A valine near the N-terminus of the target, pyridoxamine 5'-phosphate oxidase, stood at the centre of this site. It offered a small hydrophobic patch in a stretch rich in acidic residues, and both a helix and a strand of the starting design, a 74-residue minibinder, met it there.

Target sequence: MSDSPAPERPLEQTVFDEWPDAVRALFDGSSLTSKAGFTASLLSVDTNGHIRTSLLGVGELYAPDSRTLCIALWPLARATRAITQSGRAALSFVCDEAFYQVQLRVKPLASVAGDDSGLVYLIGSIDTAEAQSVRYARLTSGITFELAEEREAVLDRWERQIEHLKQAAAGASRLDV

Starting binder sequence: GFSADEQAQIQAIIDRQIAIANRFPSDLNPDSEIKAPRKAELDSGKRVYVEVDMYLEDGEIKIAIKVEQLSPNQ

Modelled complex:
Amino acid sequence: MSDSPAPERPLEQTVFDEWPDAVRALFDGSSLTSKAGFTASLLSVDTNGHIRTSLLGVGELYAPDSRTLCIALWPLARATRAITQSGRAALSFVCDEAFYQVQLRVKPLASVAGDDSGLVYLIGSIDTAEAQSVRYARLTSGITFELAEEREAVLDRWERQIEHLKQAAAGASRLDV
Amino acid sequence: GFSADEQAQIQAIIDRQIAIANRFPSDLNPDSEIKAPRKAELDSGKRVYVEVDMYLEDGEIKIAIKVEQLSPNQ
């Protein structure tokens, strides 16, 4: 009798194990100036079982392919120790009006010769991931920030960090033959 | 349509997307759906969009599958 289609459900959860195109573009290591306000939350569990959240910008994240994320961290950050010991991390952020949660299996990524930044590099593969949205509301933004003093110096440092991440990722790919 | 080799490749994509969706059945409720979309290029060069849609209907988990051929720019 009814000719009408059933209403679409208000909560949509998209699940994936490869980056959607928009997310891949967000972490492609380019256009850092225009992306500078973006923040992702990196989640880890420390040896005491506490969940820690660290904020990362686009100068600290690089996706070399559709399943991989490289991460640059300060060596003394508690997240760095936690992730190095556990091999696990999660990343959450907002992109295209959806809330993303990405579960990563993580291992160390060797830096290239000549990299004197002192950063710890990690390489993660997507275990599972999801994006959530609702039809009755728009998620307009996640956590954002504005680079304050020394904006150009920070952006220059981010460009160098991304270049080093790209080189490290390329080296790791050659070793995985 | 799709050739036999193309159908086999599409079926492999479908099976993968079902497995991904099946990691989340406890997230289902009557007001939600779980989609596992994937764009892929077949060995023939055709591009396809595969979407698994998992939802509850009358308390039972249902899975619907959509396969579409994409243009080169999609």
């Amino acid at each position: 009798m009814s000719d009408s289609p059933a209403p679409e459900r208000p909560l949509e959860q998209t699940v994936f194990d490869e980056w959607p195109d928009a997310v891949r573009a967000l972490f492609d290591g380019s256009s850092l100036t225009s992306k500078a306000g973006f923040t992702a939350s990196l989640l880890s569990v420390d040896t005491n079982g506490h969940i820690r959240t660290s904020l990362l910008g686009v100068g600290e994240l690089y996706a070399p392919d559709s399943r991989t994320l490289c991460i640059a961290l300060w060596p003394l950050a508690r997240a760095t120790r936690a992730i190095t010991q556990s091999g696990r991390a999660a990343l959450s952020f907002v992109c295209d009006e959806a809330f993303y949660q990405v579960q990563l299996r993580v291992k160390p990524l060797a830096s290239v010769a000549g990299d004197d930044s002192g950063l710890v590099y990690l390489i993660g593969s997507i275990d599972t991931a999801e994006a959530q949205s609702v039809r009755y509301a728009r998620l307009t933004s996640g956590i954002t920030f504005e680079l304050a003093e020394e904006r150009e110096a920070v952006l220059d440092r981010w460009e160098r960090q991304i270049e080093h991440l790209k080189q490290a990722a390329a080296g790791a790919s050659r070793l995985d033959v | 349509g799709f050739s036999a080799d193309e159908q086999a490749q599409i079926q492999a994509i479908i099976d993968r997307q079902i497995a991904i969706a099946n990691r989340f059945p406890s997230d289902l409720n009557p007001d939600s759906e779980i989609k596992a979309p994937r764009k892929a290029e077949l060995d023939s060069g055709k591009r396809v969009y595969v979407e698994v849609d998992m939802y509850l209907e009358d308390g039972e988990i249902k899975i619907a599958i959509k396969v579409e051929q994409l243009s080169p720019n999609q």

Nothing was measured in a lab: a model predicted the structures, and each effect was judged from its assessment of the interface.

At the start, the binder's first strand and the loop before it lay along a target strand, with binder D31, E33 and K35 making main-chain hydrogen bonds across target L11, Q13 and V15. Binder I20 and F24 from the helix joined I34 from the strand around that central valine, V15. Basic binder residues met the surrounding acids: R16 paired with target D17 and E18, R23 with D127, K35 with E12, R38 with E18 and K39 with D21. A script chose the mutations, and each candidate was built on and compared with the best design up to that point, called the parent sequence.

P37M, in the binder's first strand, left predicted affinity about where it was. The proline had rested against target T14, and the methionine did the same. A longer, more flexible nonpolar side chain found no additional partner, and the mutation was not kept.

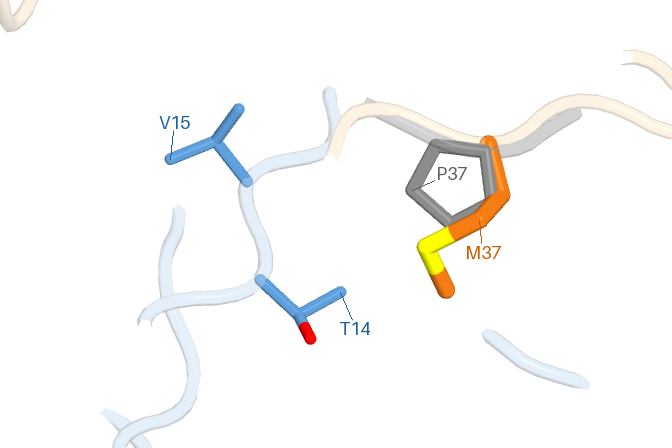
Close-up of P37M near target T14 and V15, with the old side chain in gray, the new one in orange and target residues in blue. Throughout, dashed lines are the polar contacts of just the one model drawn; the text goes by what most predictions agree on, which may be fewer bonds.

D31P, in the loop leading into that strand, caused a large decrease in predicted affinity. Binder D31 had leaned on target P10 and shared a main-chain hydrogen bond with target L11. With proline there, the binder could not be placed reliably, so no new contacts could be read. Proline lacks an amide hydrogen and restricts the backbone, which may have spoiled the entry into the strand pairing. The starting design remained the parent sequence.

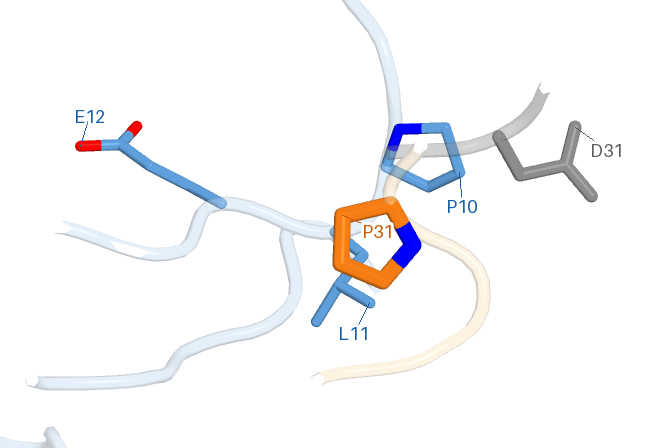
D31P laid onto the earlier design's pose, beside target P10, L11 and E12.

The candidate F24Y/K35M changed the helix and the first strand together, and predicted affinity fell sharply. In the parent sequence, F24 had covered target V15, while K35 had formed a salt bridge with target E12 and main-chain bonds with target Q13 and V15. The candidate gave no trustworthy bound arrangement. A hydroxyl pushed into a nonpolar contact could have been costly, as could the loss of the lysine's charge, but their effects could not be separated. Both mutations were dropped.

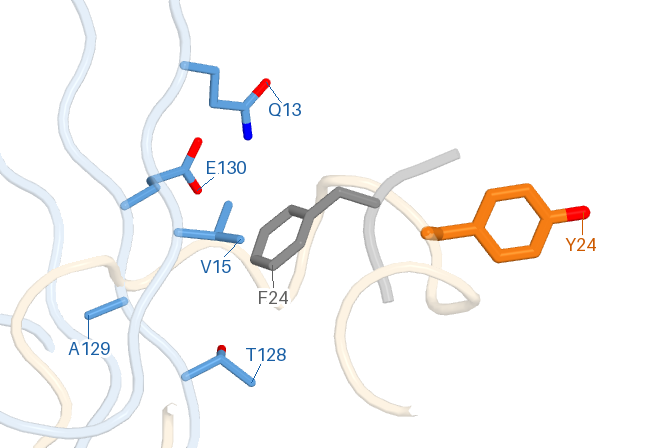
F24Y superimposed on the earlier design's pose, among target Q13, V15, T128, A129 and E130.

With I65T, in the binder's third strand, predicted affinity increased. The isoleucine had made no lasting contact with the target, and the threonine only grazed target S2. So faint a contact explained little, although a smaller side chain that was still beta-branched might have preserved the strand while leaving room for the target's N-terminal tail. I65T was carried forward into the parent sequence.

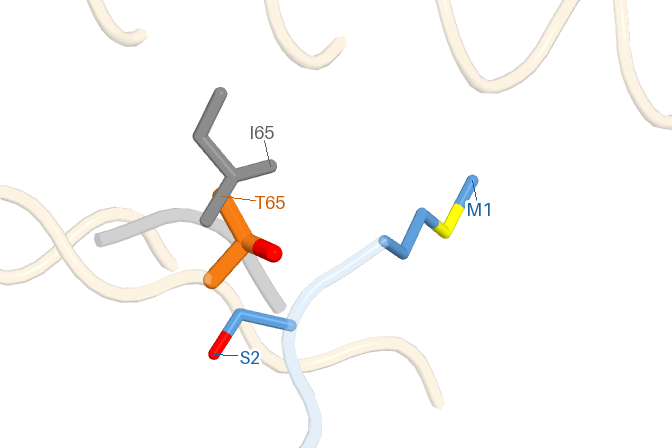
I65T with target M1 and S2.

R16K/I20T, both in the helix, decreased predicted affinity. Binder R16 had bridged target D17 and E18, whereas the lysine reached only D17 and still sat near the like charge of target R67. Binder I20 had spread across target V15, F16 and D17, and the smaller, more polar threonine met only V15. Binder R38 picked up a salt bridge to target D17, apparently without making up the difference. Either the thinner packing or the reduced charge pairing could have been responsible, and neither mutation was retained.

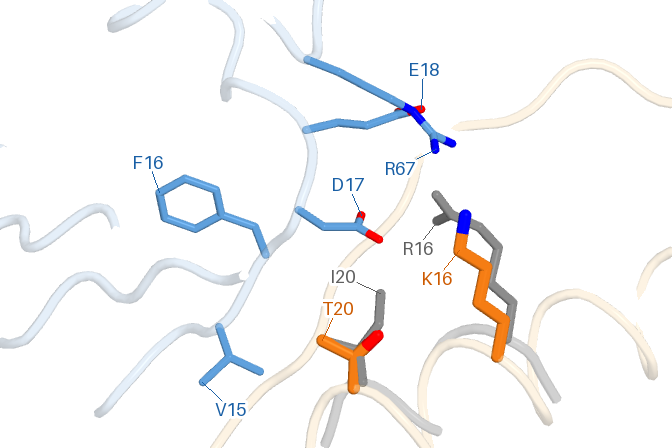
R16K/I20T facing target V15, F16, D17, E18 and R67.

Further along the helix, R23K made no appreciable difference to predicted affinity. In the parent sequence, the arginine had donated a hydrogen bond to the backbone of target D127, and the lysine lay against target T128 instead. The even trade suggested that this hydrogen bond contributed little, as is common for polar contacts that compete with water. The parent sequence stayed as it was.

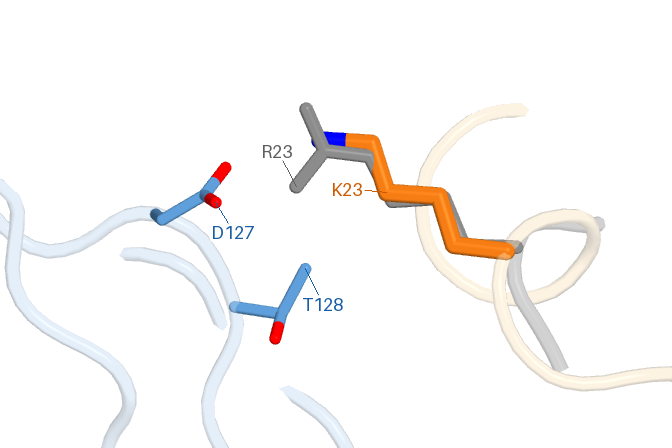
R23K next to target D127 and T128.

R23Q/E33V paired a helix mutation with one in the first strand, and predicted affinity rose. Binder Q23 gave up the hydrogen bond to target D127 and only brushed that residue and T128. Binder E33 had formed a salt bridge with target R135, but had also sat close to the negative charge of target E12. The valine lost that bridge and packed against E12, while keeping the contact with target R9 and the main-chain bonds to target L11 and Q13. Next door, binder S32 gained a backbone hydrogen bond to target R9. Replacing a repelled acid with a residue well suited to strands was a plausible source of the gain, though neither mutation was tested alone. Both joined I65T in the parent sequence.

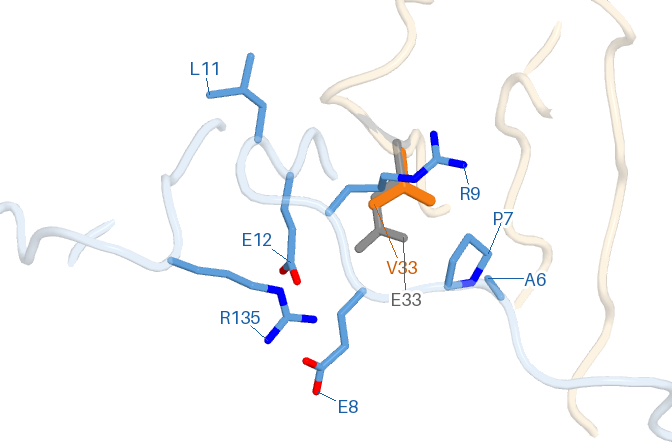
E33V surrounded by target A6, P7, E8, R9, L11, E12 and R135.

P25K, in the helix, brought an increase in predicted affinity. Neither the proline nor the lysine held a consistent contact with the target, so the effect was probably indirect. The neighbouring binder F24 gained packing against target Q13 and T128, while binder D27 stopped packing against Q13. Proline interrupts helical hydrogen bonding, and removing it may have let the helix seat F24 more fully. Added positive charge near an acidic surface might also have helped. The mutation was kept.

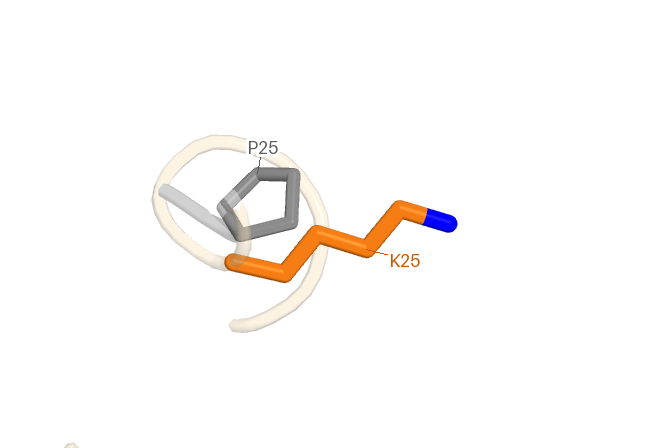
P25K on the binder, with no target residue close enough to be drawn.

Predicted affinity held roughly steady with the loop mutation D31A. Like the aspartate, the alanine lay against target P10 and L11 and kept the main-chain bond to L11. Set beside D31P, this suggested that the position depended on its backbone geometry and had little use for the carboxylate. The parent sequence retained D31.

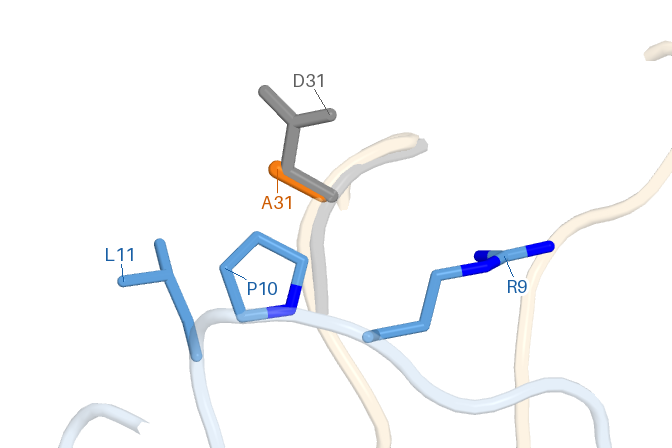
D31A alongside target R9, P10 and L11.

T65V, in the third strand, produced essentially no change in predicted affinity. By this stage binder T65 was hydrogen bonded through the backbone to target D3. The valine touched target M1 instead, and binder D31 lost its packing against target L11. Valine and threonine are close in size and shape, so the earlier gain over isoleucine may have owed more to reduced bulk than to the hydroxyl. Threonine stayed in place.

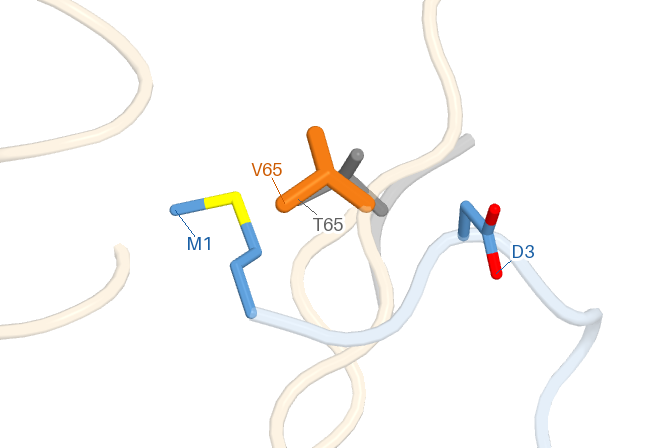
T65V near target M1 and D3.

A36I, in the first strand, decreased predicted affinity steeply. The alanine had only skimmed target V15, and the isoleucine packed against it. At the same time, binder I20 lost its contacts with target F16 and D17, and binder R16 lost its salt bridge to target E18. A new hydrogen bond from binder T65 to the backbone of target S2 did not rescue the candidate. The larger side chain probably crowded the space around V15 and displaced the helix, so what looked like room to fill may have been needed clearance. The mutation was discarded.

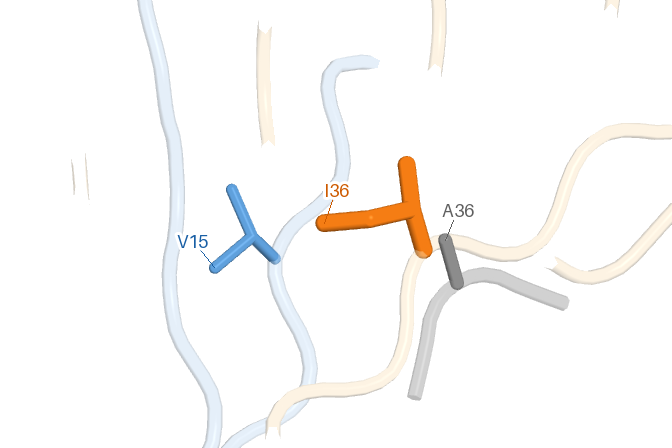
A36I beside target V15.

For P30W/K39F, which put aromatic residues in the loop and the first strand, predicted affinity went down. The tryptophan kept the backbone hydrogen bond that binder P30 had made to target R9, but its ring added no contact. The phenylalanine gave up the salt bridge from binder K39 to target D21 and found no stable partner, and binder D31 no longer packed against target L11. The lost charge pair was the most obvious explanation, although a cost from the tryptophan could not be excluded. Neither mutation went forward.

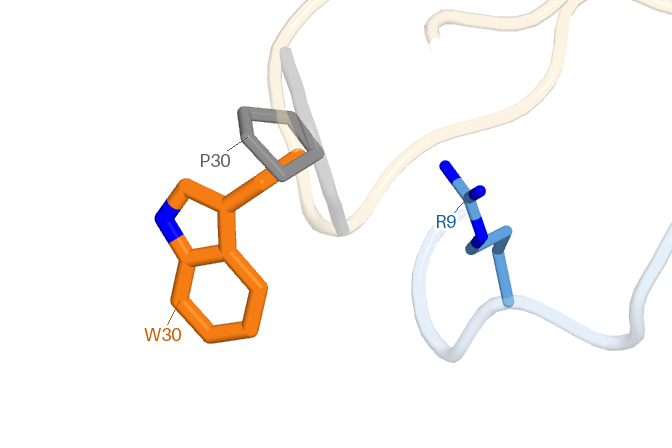
P30W with target R9.

The helix mutations Q9E/I20L left predicted affinity level with that of the parent sequence. Binder position 9 had no persistent target contact as either glutamine or glutamate. At position 20, leucine still covered target V15 and F16, though it no longer reached D17. Elsewhere, binder D27 replaced F24 in packing against target Q13, and binder R38 lost its salt bridge to target D17. A nonpolar side chain of similar size therefore seemed acceptable at position 20, but the candidate was not adopted.

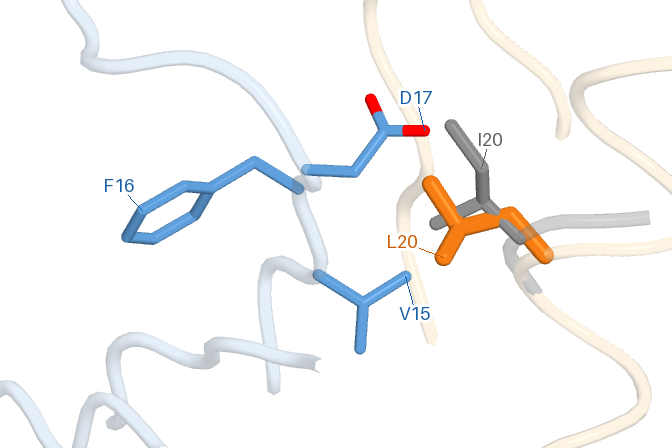
I20L facing target V15, F16 and D17.

S32P, at the beginning of the first strand, led to a large drop in predicted affinity. The proline still touched target L11 but lacked the serine's backbone hydrogen bond to target R9. The loop contacts shifted as well: binder P30 lost its own bond to R9, and binder D31 left target P10 to engage R9 through packing, a backbone hydrogen bond and a salt bridge. Binder F24 also came away from target Q13. As at position 31, proline probably distorted the backbone where the chains began to pair. The parent sequence kept its serine.

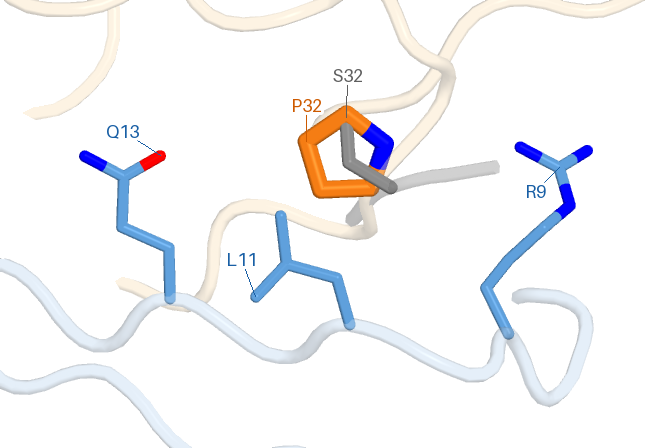
S32P among target R9, L11 and Q13.

With R16N/P37F, in the helix and the first strand, predicted affinity decreased greatly. The short, neutral asparagine scarcely reached target D17, where the arginine had formed salt bridges with D17 and E18. The phenylalanine kept the contact with target T14 and extended to target P20, while binder K35 lost its salt bridge to target E12. Since methionine had been tolerated at position 37, the missing charge pairs seemed the likelier cause, but the bulky ring could also have contributed. Both mutations were set aside.

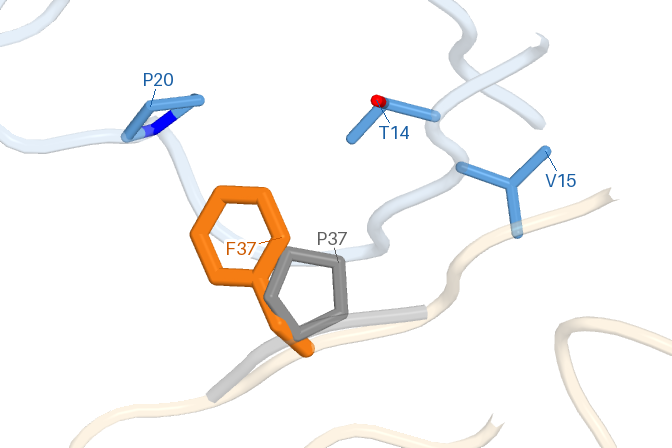
P37F near target T14, V15 and P20.

The best design overall was R23Q/P25K/E33V/I65T, whose predicted affinity was far higher than that of the starting design and whose interface was modelled with confidence.

Final binder sequence: GFSADEQAQIQAIIDRQIAIANQFKSDLNPDSVIKAPRKAELDSGKRVYVEVDMYLEDGEIKIATKVEQLSPNQ

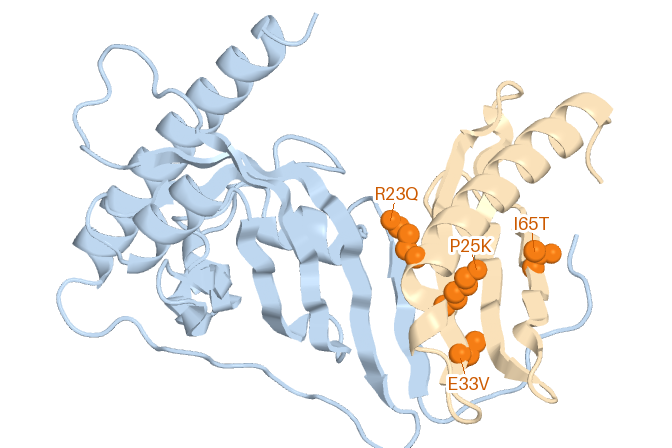
The whole final complex, with the target in pale blue, the binder in pale orange and the side chains that differ from the start as orange spheres.

The predictions favored a binder that paired its main chain with target L11, Q13 and V15 through positions 31, 33 and 35, supported by backbone hydrogen bonds from binder P30, S32 and L56 to target R9. Around target V15 they favored nonpolar binder side chains: isoleucine or leucine at 20, phenylalanine at 24 and isoleucine at 34, with a small alanine at 36. The best design also held the target's N-terminal tail, from M1 to P7, against binder D53, Y55, A64, T65 and V67, and the smaller threonine or valine appeared to suit position 65 better than isoleucine.

For the target's acidic E12, D17, E18 and D21, the predictions favored keeping basic partners at binder R16, K35, R38 and K39, with an uncharged valine at 33. That evidence came from paired mutations, and for R38 from contacts alone. Binder position 23 accepted lysine or glutamine, 31 accepted alanine and 37 accepted methionine, while lysine served better than proline at 25. The changes to avoid, as predicted, were proline at binder 31 or 32, extra bulk at 36 and, less certainly, added polarity against target V15 or the removal of positive charges facing the target's acids from E12 to D21.